User: My target is a RelE/ParE family toxin from a type II toxin-antitoxin system in Hyphomicrobiales. The site spans an N-terminal strand and neighboring helices, and the binder is a nanobody.

Target: MECRIVFHAKAEAELEQLYEDIAERASPAVAWNFVVGIRDHCLGLSTFPQRGTERVEIMPGLRIIGYRRAVSIVFAVDGERVLILGIFYAGRNITPELLEERL

Starting nanobody: DVQLVESGGGLVQPGGSLRLSCAASGFILNLQSEGWFRQAPGKEREFIGAIRLEDGSTYYAISERGRFTISRDNSKNTLYLQMNSLRPEDTAVYYCAASYFGGGFQRRPEFLDYWGQGTLVTVSS

Computed backbone of the complex, before any changes:
């Protein structure tokens, strides 16, 4: 069974901002490759949605996976859907306040 | 692997209307958005508008307000572009596109994952 991957609008915006940051610091080509890598990592959750570490201390059902030790992808499984709730630089403090409006 | 096939293009008089269709097939489960672009002779591809597949919300380029409407029939996996009050300046090849990204990425043709072959719309008296 495959889950549908759905991005919250704020996660989409975070990806866009990440692209712009890297494009400015490095190049558009480097930025695009990185952002595509994140997207593909998220799409992989379609078949393996129970990856990563469940972070019940933040919110029940919240899960986090890393990408290249640089980015944390925050998601939740909702029936046959995986909701990508946020995409943050590694080291960002992920709190309930950051995410509560996205559920 | 996704295929997009446009139809409905043709010759229309100024002031007329035309509805374009784009049938999507293949592995479409994780597409996030579908949209329309057009390309007039000698110009770059221009974003018209898109639909967010998750909730059906639509958004349009500012220049296309009021004349063009995007809709989708999810049971047929078919995207539509209803064009009204057509002008000679609307003459172009119209493309549908789909992406695993939504939001601002959909507005830039270089970030789209799949494209149709295009359908020609000619607005002429």
């Amino acid at each position: 069974m495959e889950c549908r991957i759905v991005f919250h609008a704020k996660a989409e915006a975070e990806l866009e901002q990440l692209y712009e940051d890297i494009a400015e610091r490095a190049s558009p080509a480097v930025a695009w490759n990185f952002v595509v890598g994140i997207r593909d990592h998220c799409l992989g959750l379609s078949t393996f949605p129970q990856r990563g570490t469940e972070r019940v201390e933040i919110m029940p059902g919240l899960r986090i996976i890393g990408y290249r030790r640089a980015v944390s992808i925050v998601f939740a499984v909702d029936g046959e859907r995986v909701l990508i709730l946020g995409i943050f630089y590694a080291g960002r403090n992920i709190t309930p306040e950051l995410l509560e409006e996205r559920l | 692997d996704v295929q997009l096939v446009e139809s409905g293009g043709g010759l229309v008089q100024p002031g007329g209307s035309l509805r374009l269709s784009c049938a999507a097939s293949g592995f479409i489960l994780n597409l996030q958005s579908e949209g329309w672009f057009r390309q007039a002779p000698g110009k770059e591809r221009e974003f018209i508008g898109a639909i967010r597949l998750e909730d059906g919300s639509t958004y349009y380029a500012i220049s296309e307000r009021g004349r063009f409407t995007i809709s989708r029939d999810n049971s047929k996996n078919t995207l539509y572009l209803q064009m009204n009050s057509l002008r000679p300046e609307d003459t172009a090849v119209y493309y549908c596109a789909a992406s695993y990204f939504g939001g601002g990425f959909q507005r830039r043709p270089e970030f789209l994952d799949y494209w149709g072959q295009g359908t020609l719309v000619t607005v002429s008296s």

Expert: The structures and binding effects here are computed, not measured, and may be mistaken. Residues are numbered sequentially along each chain, not by an antibody scheme.

User: Could L29->Y/Y100->E give the binder a tighter hold on the target?

Expert: No, a far looser hold is predicted. Originally, L29 in CDR1 rests against target R4, and Y100 in CDR3 against target R39 and L43. The mutant has no reliable pose. Glutamate may cover that patch poorly compared with a ring, but either change could be responsible.

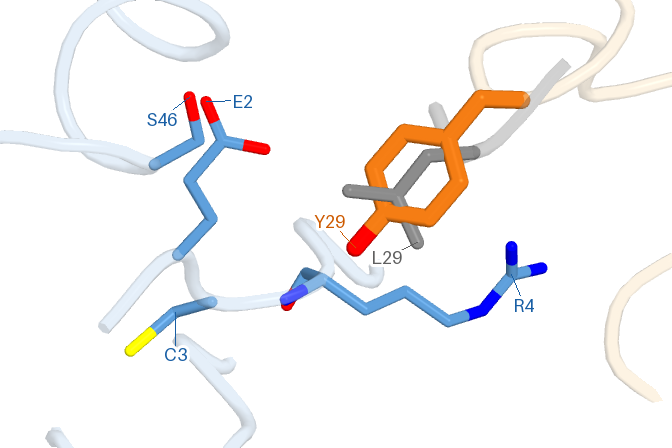
L29->Y near target E2, C3, R4 and S46, with the old side chain gray, the new one orange and target residues blue. The close-ups each come from a single predicted structure, whose polar contacts are dashed; the text follows the consensus of the predictions, so the two can differ.

User: Tell me if G104->A/F111->M compromises binding.

Expert: No, predicted binding is about the same. In CDR3, G104's backbone hydrogen bond to target E16 gives way to a glancing contact, and M111 keeps target W32 but loses Y19. New hydrogen bonds from binder N30 and R108 to target S46 and Y19, respectively, may compensate. Neither change is kept.

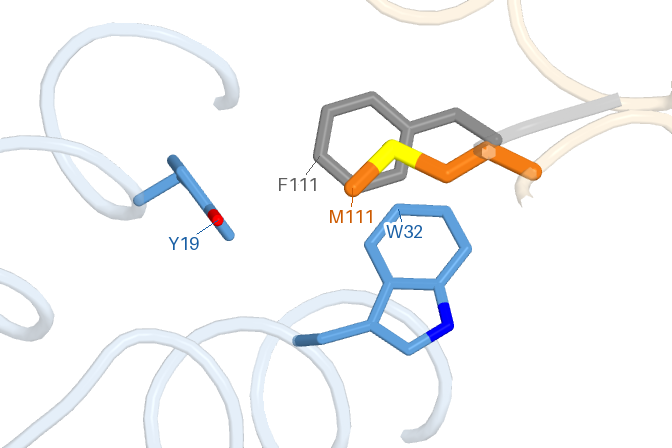
F111->M beside target Y19 and W32.

User: Report the expected outcome of R52->Y/Y100->W relative to the running best.

Expert: Likely much impaired. R52 in CDR2 gives up a hydrogen bond to target F7's backbone and a salt bridge with E12, while tryptophan adds bulk where Y100 meets target R39 and L43. Either could matter, and the mutant's placement is uncertain.

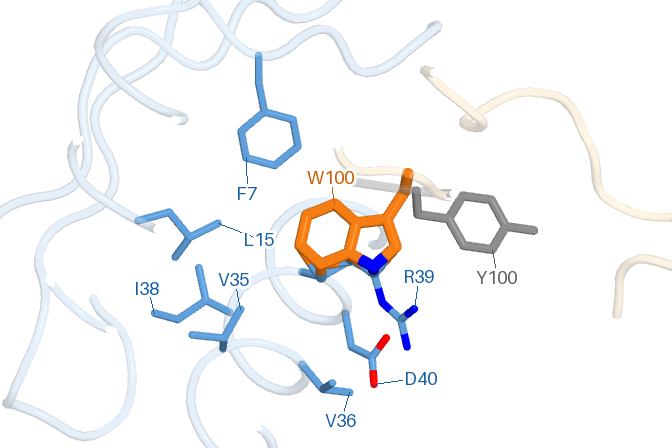
Y100->W among target residues including F7, L15 and R39.

User: Does F101->L weaken or strengthen the association?

Expert: It strengthens it in the predictions, becoming the running best. F101 in CDR3 touches target L15, W32, V35, V36 and R39; leucine keeps L15, W32 and R39. Binder Q32 gains a hydrogen bond to target F7's backbone, while binder R52 loses its salt bridge. Perhaps the smaller hydrophobic side chain lets the binder settle more comfortably.

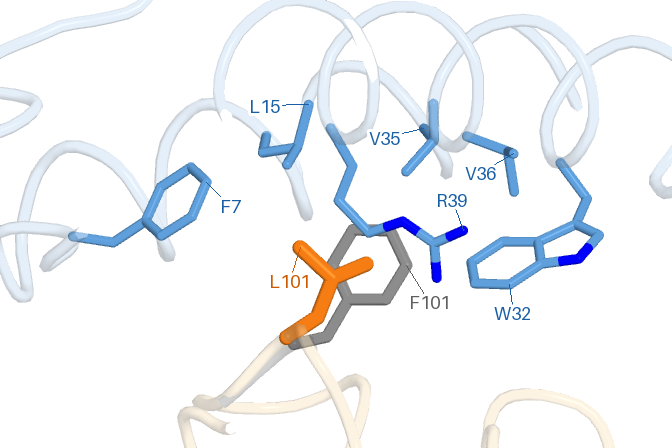
F101->L among target L15, W32, V35, V36 and R39.

User: In your opinion, does N30->W push affinity up or down?

Expert: Sharply down, as modelled. N30 in CDR1 hydrogen-bonds to target I5's backbone and nestles against I5 and L43. No dependable pose emerges with tryptophan, which probably cannot replace a small amide so close to the strand.

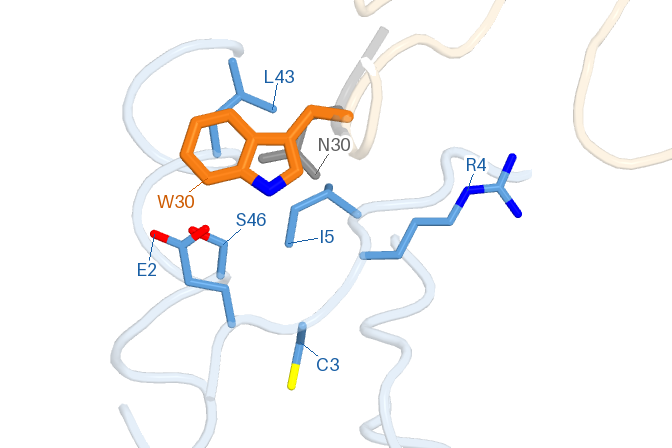
N30->W near target I5, L43 and S46.

User: Is it correct that L29->D/Q32->W outperforms the running best?

Expert: No, it is predicted to underperform badly. L29 lies against target R4, and Q32 in CDR1 hydrogen-bonds to the backbone of target I5 and F7. Tryptophan cannot both donate and accept as glutamine does, but with paired changes and no trustworthy pose, the cause stays open.

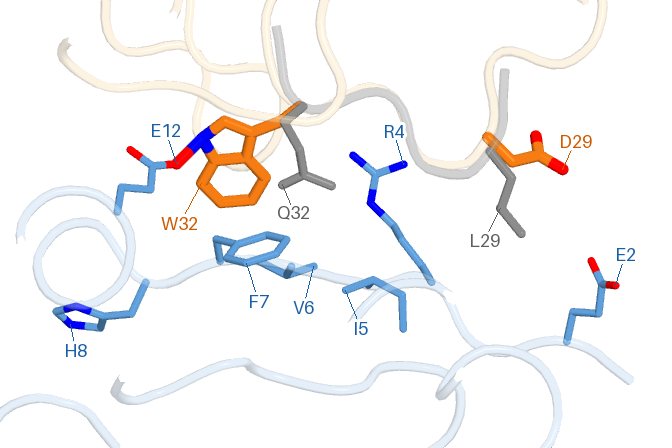
L29->D/Q32->W along target R4, I5, V6 and F7.

User: Could N30->I/L31->H tighten the hold?

Expert: No, the computed hold is much looser. I30 only grazes target I5, losing the hydrogen bond and the L43 contact, while binder position 31 has no stable partner before or after. Binder L29 leaves target R4, L101 trades target W32 for F7, and G102 gains a backbone bond to target E12. This again suggests that N30's amide matters.

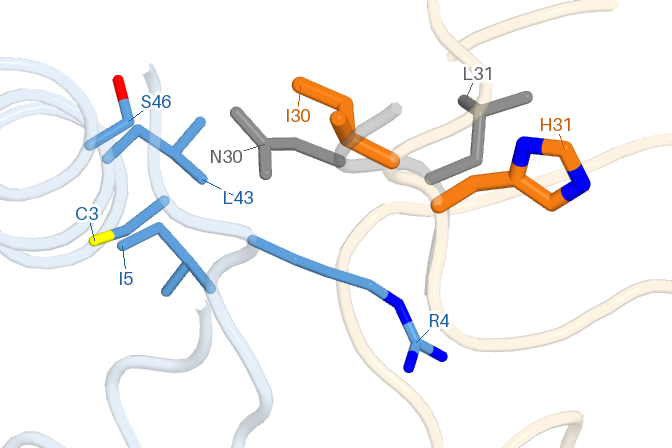
N30->I/L31->H near target R4, I5 and L43.

User: Tell me if L31->I/L101->F compromises binding.

Expert: Yes, predicted binding suffers. Position 31 still makes no lasting contact. The restored phenylalanine keeps target L15 and R39 but touches F7 and E12 instead of W32. Binder Q32 loses its bond to target F7, and binder E54 a salt bridge with target R4. That fits the earlier preference for leucine, though I31 may contribute.

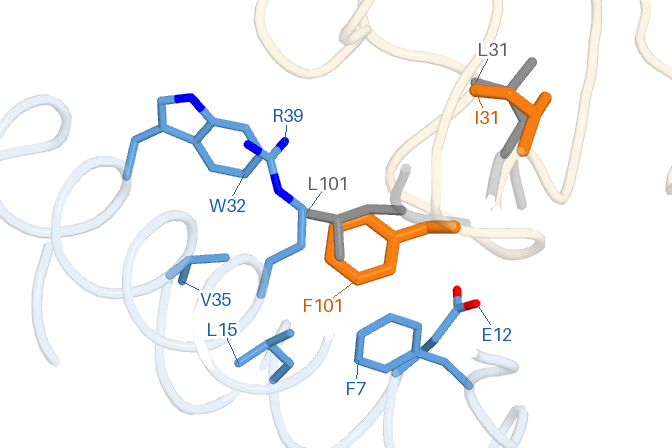
L31->I/L101->F with target F7, E12, L15, W32 and R39.

User: What is the expected outcome of I28->L/E110->Q against the running best?

Expert: Likely improved, and both changes carry forward. Neither position, in CDR1 and CDR3 respectively, steadily touches the target before or after, although binder L29 now also reaches target E2. The contacts do not really explain the gain.

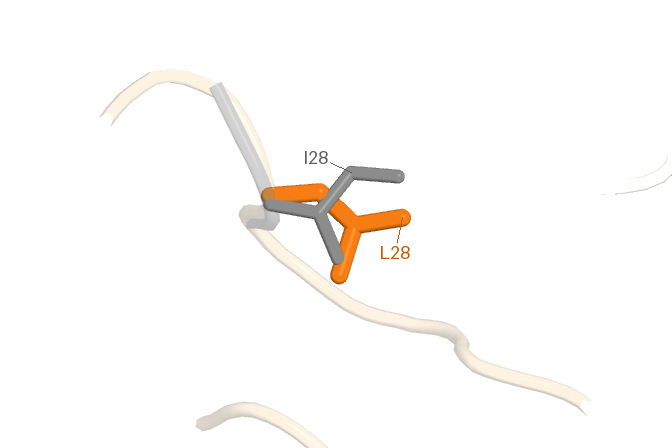
I28->L, with no target residue close enough to draw.

User: Does L29->R/F105->L weaken or strengthen the association?

Expert: The modelled association strengthens, making this the running best. R29 keeps the contact with target R4 and hydrogen-bonds to E2's backbone, which leucine's side chain cannot do. L105 in CDR3 retains target L15, E16 and Y19 but releases W32 and V35. Elsewhere, binder R52 meets target A9, R108 meets target Y19, and Q110's backbone bonds to target W32, which binder L101 leaves. Neither change can take sole credit.

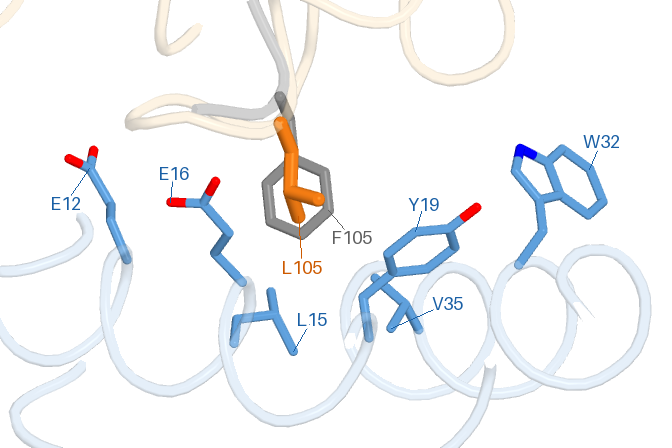
F105->L among target L15, E16, Y19, W32 and V35.

User: Which way do you think R52->I/F111->V pushes affinity?

Expert: Far down, by prediction, with no credible pose. Isoleucine cannot reproduce R52's bond to target F7's backbone or its salt bridge with E12, present again in the running best. Valine is probably too short to span target Y19, W32, V35 and V36 as F111 does. Either loss might explain it.

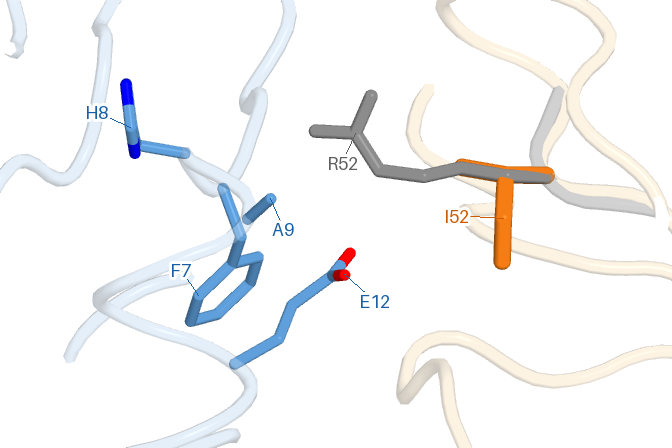
R52->I laid onto the earlier design's pose, near target F7, H8, A9 and E12.

User: Is it fair to say that R29->K/Q32->K outperforms the running best?

Expert: No, it is expected to bind far worse, and its placement is unresolved. R29 and Q32 both bond to the target's backbone, at E2 and at I5 and F7. Lysine preserves position 29's charge but not its geometry, and cannot accept hydrogen bonds at 32, so either substitution may disturb this arrangement.

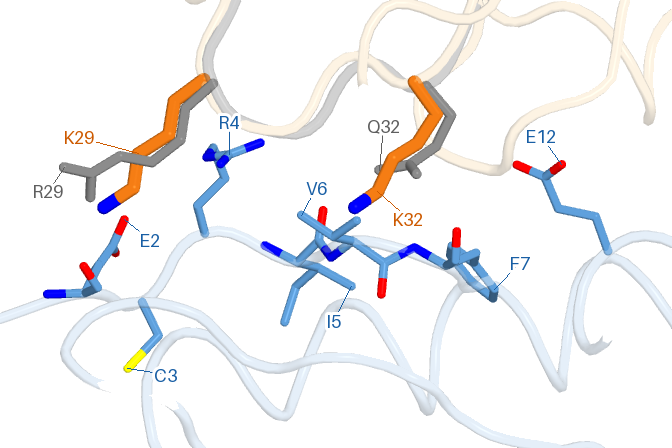
R29->K/Q32->K laid onto the earlier design's pose, along target E2, R4, I5 and F7.

User: Could E54->Y/Q110->R give a tighter hold?

Expert: No, the predicted hold is looser. Y54 in CDR2 still touches target V6 but loses glutamate's salt bridges with R4 and R81. R110 preserves both the packing and the backbone bond with target W32, so the missing negative charge seems the likelier cause.

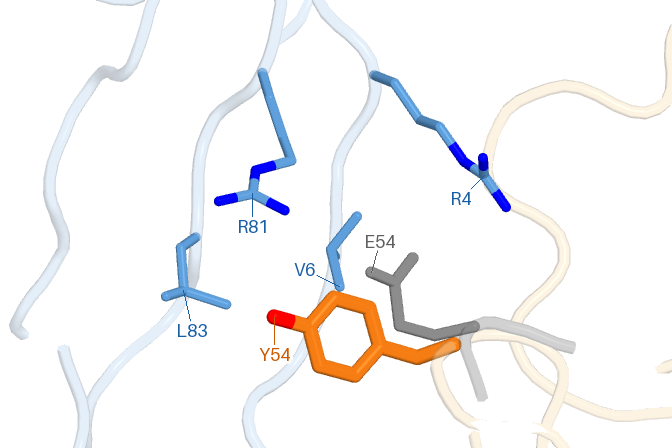
E54->Y beside target R4, V6, R81 and L83.

User: Tell me whether R29->D/D113->E compromises binding.

Expert: Yes, severely, according to the prediction, which offers no reliable pose. Aspartate lacks the reach and donor groups R29 brings to target E2's backbone. At 113 in CDR3, glutamate keeps the charge, but its length might misalign the salt bridge with target R39. The effects cannot be separated.

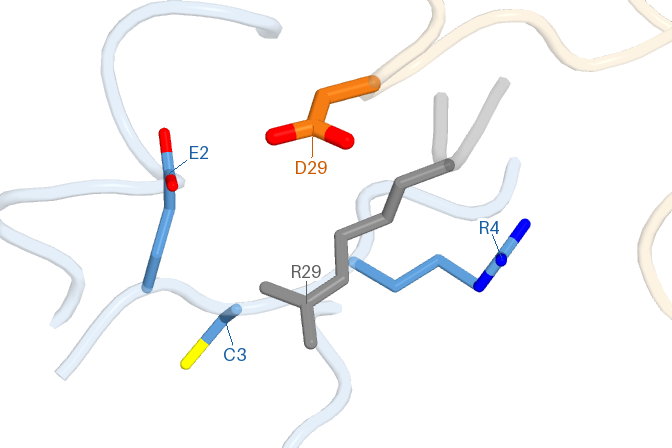
R29->D beside target E2, C3 and R4.

User: Report the expected outcome of G104->M/R108->G.

Expert: Likely greatly impaired. M104 lies against target L15, E16 and Y19 but lacks glycine's backbone bond to E16. G108 in CDR3 gives up target Y19 and the E20 salt bridge. Binder R107 takes over both, and R29 pairs with target E80, yet binder Q32 and R52 lose their bonds to target F7, and R52 leaves target A9. The altered loop may shift the binder away from the strand.

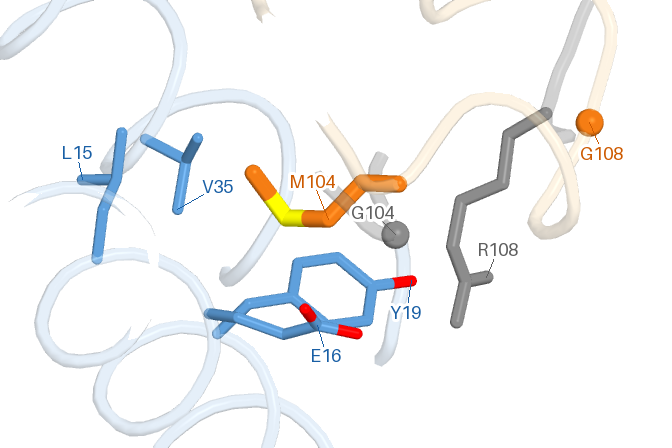
G104->M/R108->G near target L15, E16, Y19 and V35, with the old binder laid onto the new pose.

User: Does L112->M weaken or strengthen the association?

Expert: Neither, as computed. This CDR3 position has no steady target contact with either side chain, and the change is not kept.

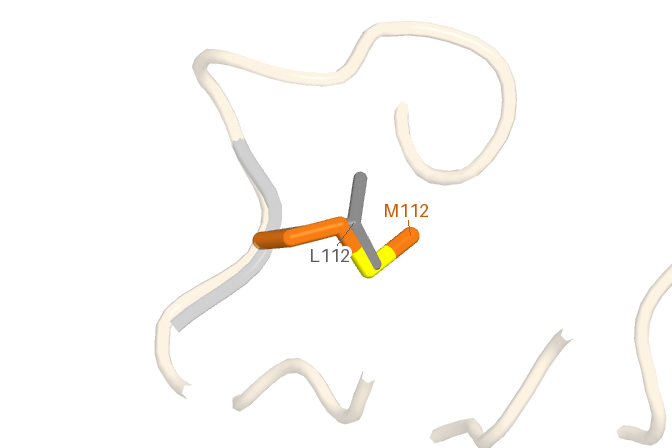
L112->M, with no target residue near enough to draw.

User: Which design is best overall?

Expert: The one carrying I28->L/L29->R/F101->L/F105->L/E110->Q. It is predicted to bind far better than the start, with a confidently modelled interface.

Final nanobody: DVQLVESGGGLVQPGGSLRLSCAASGFLRNLQSEGWFRQAPGKEREFIGAIRLEDGSTYYAISERGRFTISRDNSKNTLYLQMNSLRPEDTAVYYCAASYLGGGLQRRPQFLDYWGQGTLVTVSS

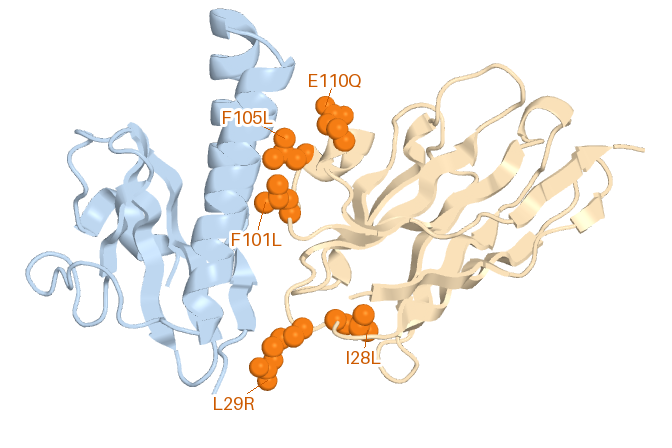
The final complex, with the target pale blue, the binder pale orange and side chains that differ from the start as orange spheres.

User: What does this target want from a binder?

Expert: The predictions favor hydrogen bonds to the target's N-terminal backbone from binder R29, N30, Q32 and R52. Over the helices, they favor hydrophobic cover from binder Y100, L101, L105 and F111, with leucine preferred to phenylalanine at 101. Complementary charges surround these contacts: binder R52 with target E12, E54 with target R4 and R81, R108 with target E20, and D113 with target R39. The backbones of binder G103, G104 and Q110 add further hydrogen bonds.

They argue against replacing the amides at binder positions 30 and 32, putting aspartate at 29, or removing the charges at 52, 54 and 108. Most of those warnings come from paired changes; only the one against tryptophan at 30 rests on a change made alone.